Student: The binder covers a helical, largely acidic surface on a bacterial ferritin-like diiron domain-containing protein.

The target is: MGTKGKAIVGLEIEDLLADLNRAYADEWLAAYAYNYMGQVVTGRPAARQLSELLLDTSKDELEHQEELAKRIVSLGGKPVAEITRLVELSNAGYPAPPANEKDFEGIIKTVLAAERDAIEVYQRLAEKTHGKDPITYNLILHILEEEVEHEDEFENLIA

The starting nanobody is: QVQLQESGGGLVQSGGSLRLSCAASRNTDDIKAMGWYRQAPGNQRELVASIKGLVRTKYVDSVKGRFTISRDIAENTVYLQMNSLNPEDTAVYYCKGIFRRGGSHVTYWGKGTQVTVSS

How do they meet?

Tutor: Mostly through salt bridges from the binder's Lys32 in CDR1, Lys52, Arg56 and Lys58 in CDR2, and Arg100 in CDR3, numbered sequentially rather than by an antibody scheme. All structures and binding changes here are computed, not measured.

Student: The binder's Gly102 backbone hydrogen-bonds to target Lys70. Is p.Gly102Tyr tolerated without loss of predicted affinity?

Tutor: Yes, predicted affinity even improves, so this mutant becomes the reference, the best design so far and the basis for further changes. Tyr102 rests against target Glu66, and binder Arg56 gains a salt bridge to target Asp56. The added packing may help in this pose.

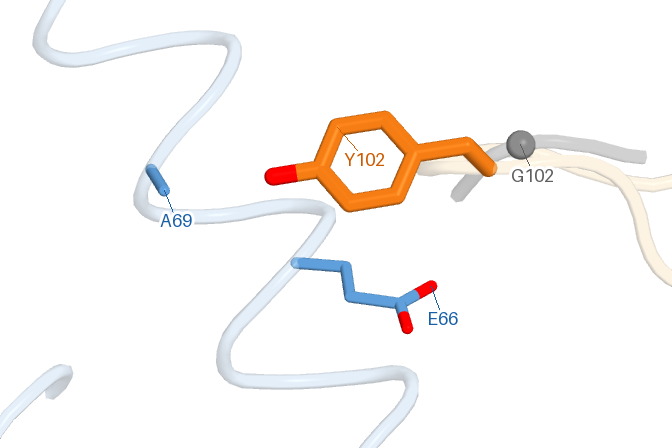
The p.Gly102Tyr site with target Glu66 and Ala69, showing the old residue in gray, the new in orange and the target's in blue. Throughout, dashed lines are the polar contacts of just the one model drawn; the description keeps to bonds found in a majority of the models.

Student: Binder Arg56 lies against target Leu53 and pairs with Asp56, Asp60 and Glu153. Does p.Arg56Thr strengthen modelled binding?

Tutor: No, it is predicted to weaken, and the reference stays. Thr56 touches and hydrogen-bonds to target Glu153. Binder Arg100 gains a bridge to target Asp56, but binder Val55 leaves target Glu52. Threonine probably lacks the reach to replace arginine's contacts.

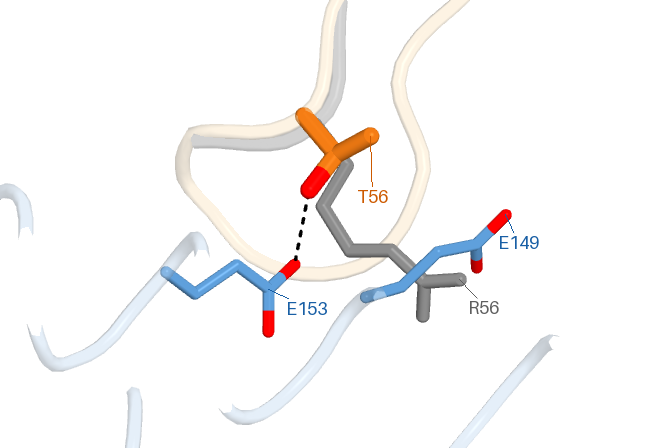
The p.Arg56Thr site with target Glu149 and Glu153, the old binder overlaid on the new pose.

Student: In CDR3, Tyr102 contacts target Glu66, while Ser104 grazes target Glu63, Glu67 and Lys70. With p.Tyr102Ser and p.Ser104Gly, would you expect a stronger or weaker binder?

Tutor: Far weaker, by prediction, so neither is kept. No reliable pose emerges. Lost packing and a floppier loop are plausible causes, but the two changes cannot be separated.

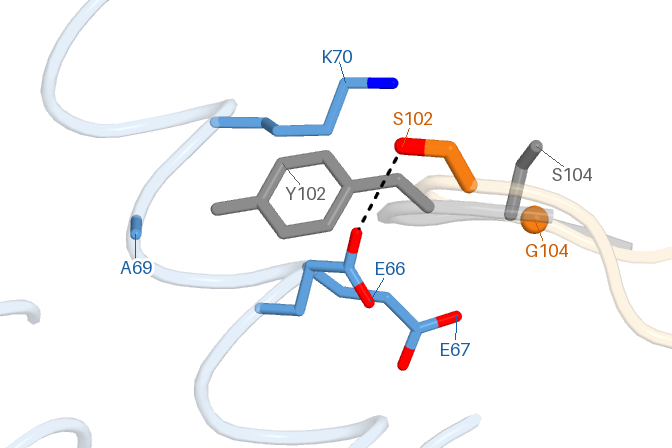
The p.Tyr102Ser and p.Ser104Gly sites with target Glu66, Glu67, Ala69 and Lys70.

Student: Binder Lys58 pairs with target Glu149, and binder Arg100 with target Asp60 and Glu63 while touching Lys59. Does predicted affinity survive p.Lys58Glu with p.Arg100Tyr?

Tutor: No, it falls sharply, and the binder cannot be placed with confidence. Removing two positive charges and adding a negative one probably suits this acidic surface poorly. The reference stands.

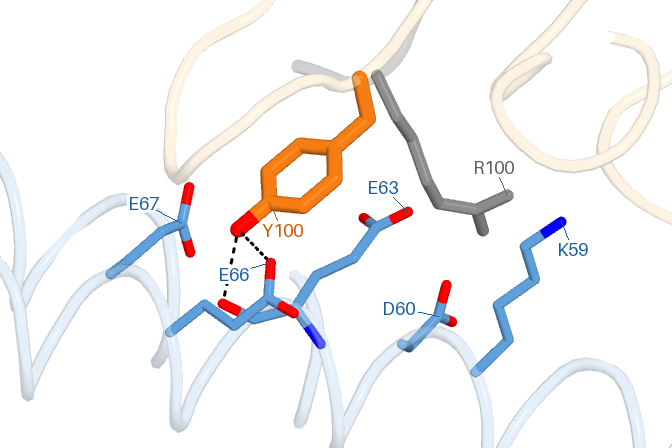
The p.Arg100Tyr site with target Lys59, Asp60, Glu63, Glu66 and Glu67.

Student: Asp30 in CDR1 has no lasting target contact. Does p.Asp30Asn strengthen predicted binding?

Tutor: No, it stays about the same, and the change is not kept. Asn30 finds no steady partner either, which may explain why, although binder Leu54 loses its packing against target Glu52.

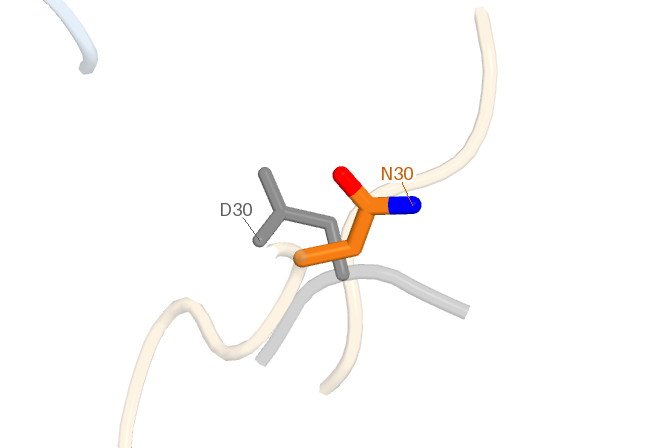
The p.Asp30Asn site, with no target residue near enough to draw.

Student: Binder Val55 touches target Glu52 and Leu53, binder Arg56 holds its acidic partners and target Leu53, and His105 in CDR3 meets target His142. Would you expect stronger or weaker binding from p.Val55Asn, p.Arg56Asp and p.His105Val?

Tutor: Much weaker in the prediction, so all are dropped. There is no trustworthy pose. Aspartate facing target Asp56, Asp60 and Glu153 suggests repulsion, though the other changes may contribute.

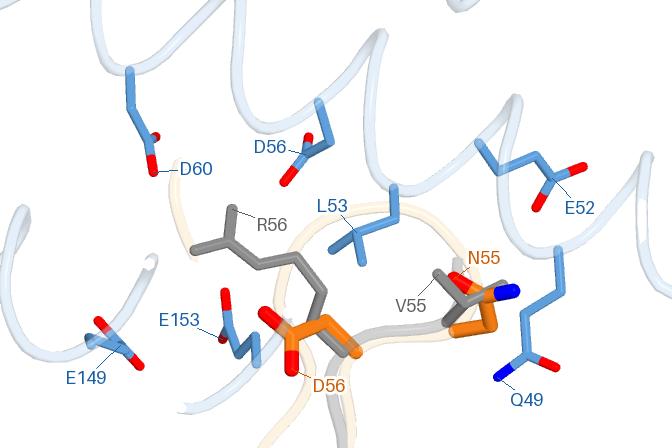
The p.Arg56Asp and p.Val55Asn sites, overlaid on the earlier pose, near target Glu52, Leu53, Asp56, Asp60 and Glu153.

Student: Binder Arg56 still has those contacts, while Gly103 and Ser104 in CDR3 only skim the target around Glu67 and Lys70. Are p.Arg56Phe, p.Gly103Thr and p.Ser104Arg tolerated in the prediction?

Tutor: Yes, computed affinity even rises, making this the reference. The pose shifts. Phe56 lies against target Gln49 and Leu53, with a backbone hydrogen bond to Glu52. Thr103 meets target Glu66 and Glu67, while Arg104 forms a salt bridge with target Glu67 and touches His142.

The binder's lysines also switch partners: Lys32 trades target Glu63 and Glu146 for Asp56, and Lys52 trades target Glu149 for Asp56 and Glu153. Hydrophobic packing and a better anchored CDR3 may both help, but no single change earns the credit.

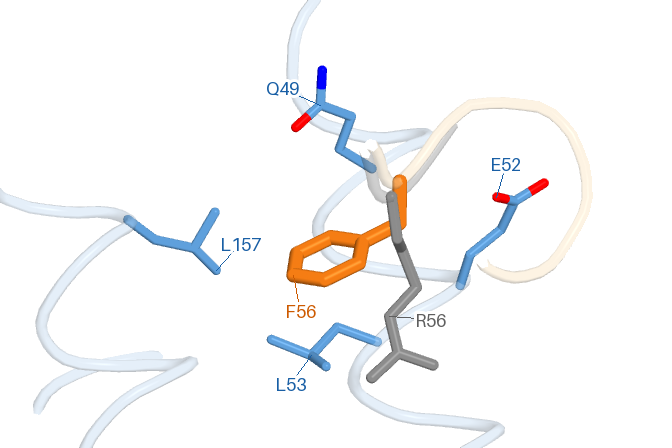
The p.Arg56Phe site with target Gln49, Glu52, Leu53 and Leu157, the old binder overlaid on the new pose.

Student: In CDR2, Gly53 brushes target Glu52, and Val55 sits against target Arg48, Gln49 and Glu52, with backbone hydrogen bonds to Gln49 and Glu52. Do p.Gly53Arg and p.Val55Thr strengthen modelled binding?

Tutor: No, it weakens, so the reference holds. Yet Arg53 bridges to target Asp56, Asp60 and Glu153 and hydrogen-bonds to Thr57 and His150, while binder Thr55 and Phe56 reach target Glu153. These gains do not explain the result; drawing position 55 away from its former patch may be costly.

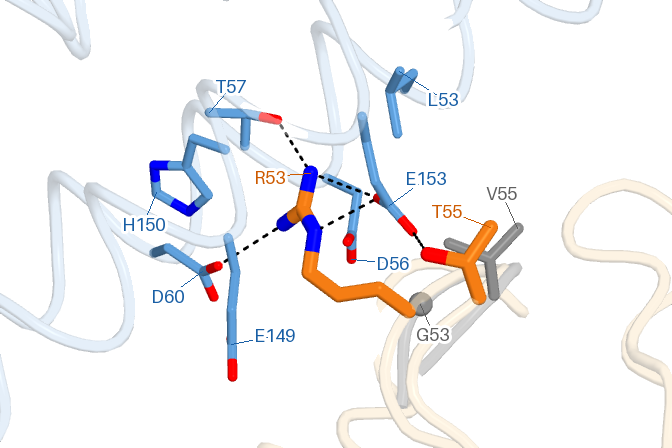
The p.Gly53Arg and p.Val55Thr sites near target Asp56, Thr57, Asp60, His150 and Glu153, the old binder overlaid on the new pose.

Student: Binder Arg104 pairs with target Glu67 and leans on His142. Would p.Arg104Lys give a stronger or weaker predicted binder?

Tutor: A far weaker one is predicted, with no dependable pose, so arginine stays. The charge is unchanged, which suggests that arginine's reach or its flat, hydrogen-bonding guanidinium group matters.

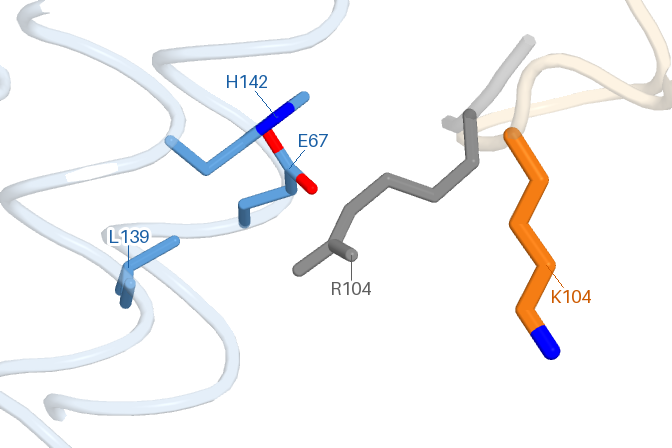
The p.Arg104Lys site with target Glu67, Leu139 and His142.

Student: Binder Val55 remains against target Arg48, Gln49 and Glu52, while binder Tyr102 now only grazes target Glu63. Are p.Val55His and p.Tyr102Gly tolerated without loss of computed affinity?

Tutor: Yes, and it even improves, giving a new reference. His55 contacts target Arg48 and Glu52, keeping the backbone bond to Glu52. Gly102 hardly reaches target Glu63, and binder Arg104 gains a hydrogen bond to target His142. Tyrosine seems dispensable in the shifted pose, though either change could supply the gain.

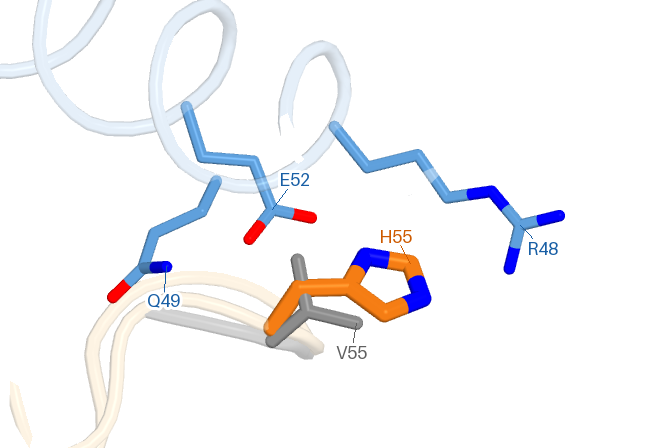
The p.Val55His site with target Arg48, Gln49 and Glu52.

Student: Alongside those His55 and Arg104 contacts, binder Thr103 rests on target Glu63, Glu66 and Glu67. Do p.His55Ile, p.Thr103Gly and p.Arg104Ser strengthen predicted binding?

Tutor: No, it becomes much weaker, and none is kept. The pose is too uncertain to read. Losing Arg104 is a likely contributor, given the lysine mutant, but is not isolated here.

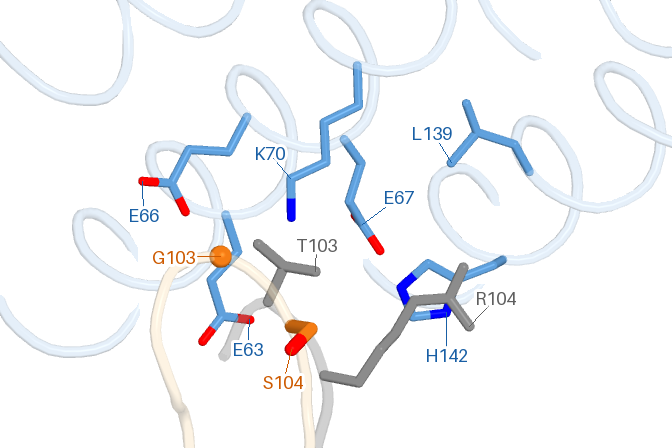
The p.Thr103Gly and p.Arg104Ser sites near target Glu63, Glu66, Glu67 and His142.

Student: With binder Thr103 on those same glutamates, would you expect p.Thr103Val to bind more strongly or weakly?

Tutor: More weakly, by prediction, so threonine stays. Val103 retains target Glu66 and Glu67 but not Glu63, and binder Arg104 loses its hydrogen bond to target His142. The side chains are similar in size, so threonine's hydroxyl probably suits this polar patch better.

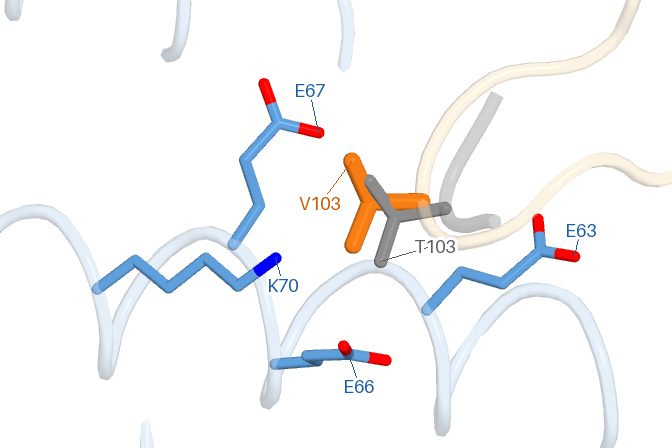
The p.Thr103Val site with target Glu63, Glu66, Glu67 and Lys70.

Student: Binder Gly53 makes only glancing contact with target Glu52. Is p.Gly53Glu predicted to be tolerated?

Tutor: No, modelled affinity drops steeply, and glycine stays. Glu53 pairs with target Lys59, but binder Lys32 and Lys52 lose their bridges to target Asp56. Binder Leu54 moves from target Glu52 to Leu55 and Asp56. As in the arginine mutant, a side chain here seems to displace CDR2.

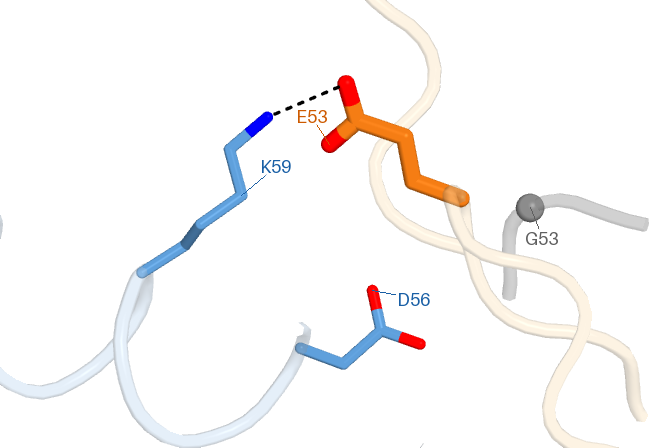
The p.Gly53Glu site with target Asp56 and Lys59, the old binder overlaid on the new pose.

Student: Binder Gly102 just brushes target Glu63. Does p.Gly102Thr strengthen computed binding?

Tutor: No, it weakens, leaving the reference unchanged. Thr102 has the same faint contact, so the contacts offer no explanation.

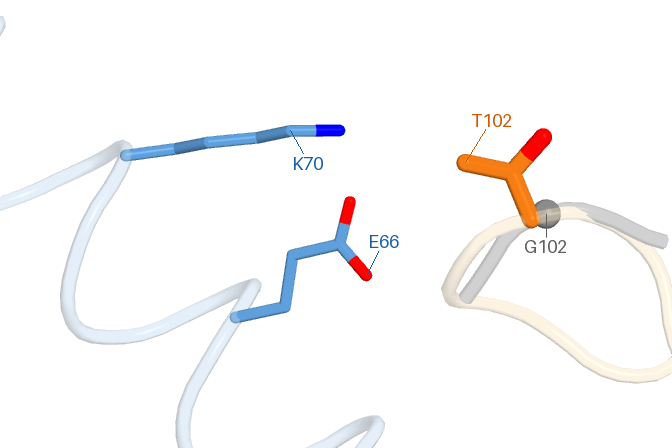
The p.Gly102Thr site with target Glu66 and Lys70.

Student: Binder Gly53 skims target Glu52, binder Leu54 makes a backbone hydrogen bond to it, and binder His105 hydrogen-bonds to target Glu63. Would p.Gly53Thr, p.Leu54Tyr and p.His105Glu give stronger or weaker predicted binding?

Tutor: Far weaker is the prediction, with no convincing pose, so they are dropped. Crowding in CDR2 or repulsion near target Glu63 could be responsible.

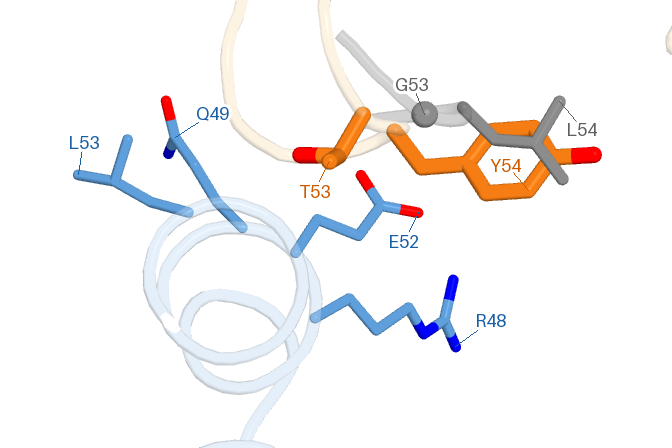
The p.Leu54Tyr and p.Gly53Thr sites, overlaid on the earlier pose, with target Arg48, Gln49, Glu52 and Leu53.

Student: Which design comes out best overall?

Tutor: The one carrying p.Val55His, p.Arg56Phe, p.Gly103Thr and p.Ser104Arg, with position 102 back to glycine. It is predicted to bind far better than the start, with moderate confidence in its interface.

Its sequence is: QVQLQESGGGLVQSGGSLRLSCAASRNTDDIKAMGWYRQAPGNQRELVASIKGLHFTKYVDSVKGRFTISRDIAENTVYLQMNSLNPEDTAVYYCKGIFRRGTRHVTYWGKGTQVTVSS

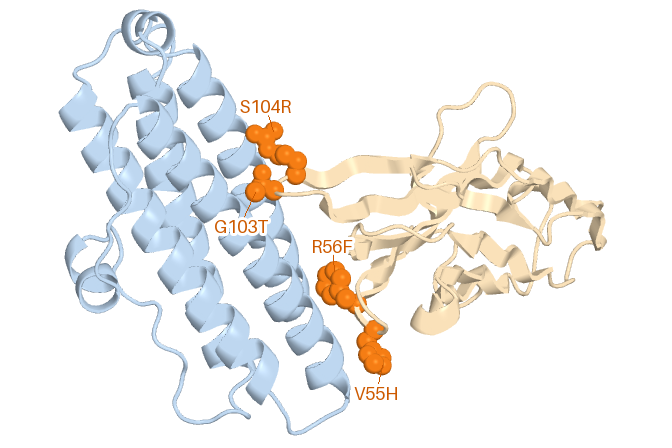
The whole final complex, with the target pale blue, the binder pale orange and side chains differing from the start as orange spheres.

Student: What does this target want from a binder?

Tutor: The predictions favor positive side chains at binder positions 32, 52 and 100, facing the target's Asp56, Asp60, Glu63 and Glu153. In CDR3, they favor arginine specifically at 104, against target Glu67 and His142, and polar threonine at 103, with His105 retained as a hydrogen-bond partner for target Glu63. In CDR2, they favor glycine at 53 and a large residue at 56 that reaches target Leu53. Binder His55 and Phe56 fit this end of the helix, though each arrives with other changes.

They disfavor side chains at binder position 53, threonine at 56 or 102, valine at 103, lysine at 104 and, probably, new acidic residues facing the target's carboxylates. Extra salt bridges alone do not ensure better predicted binding, especially when existing contacts are displaced.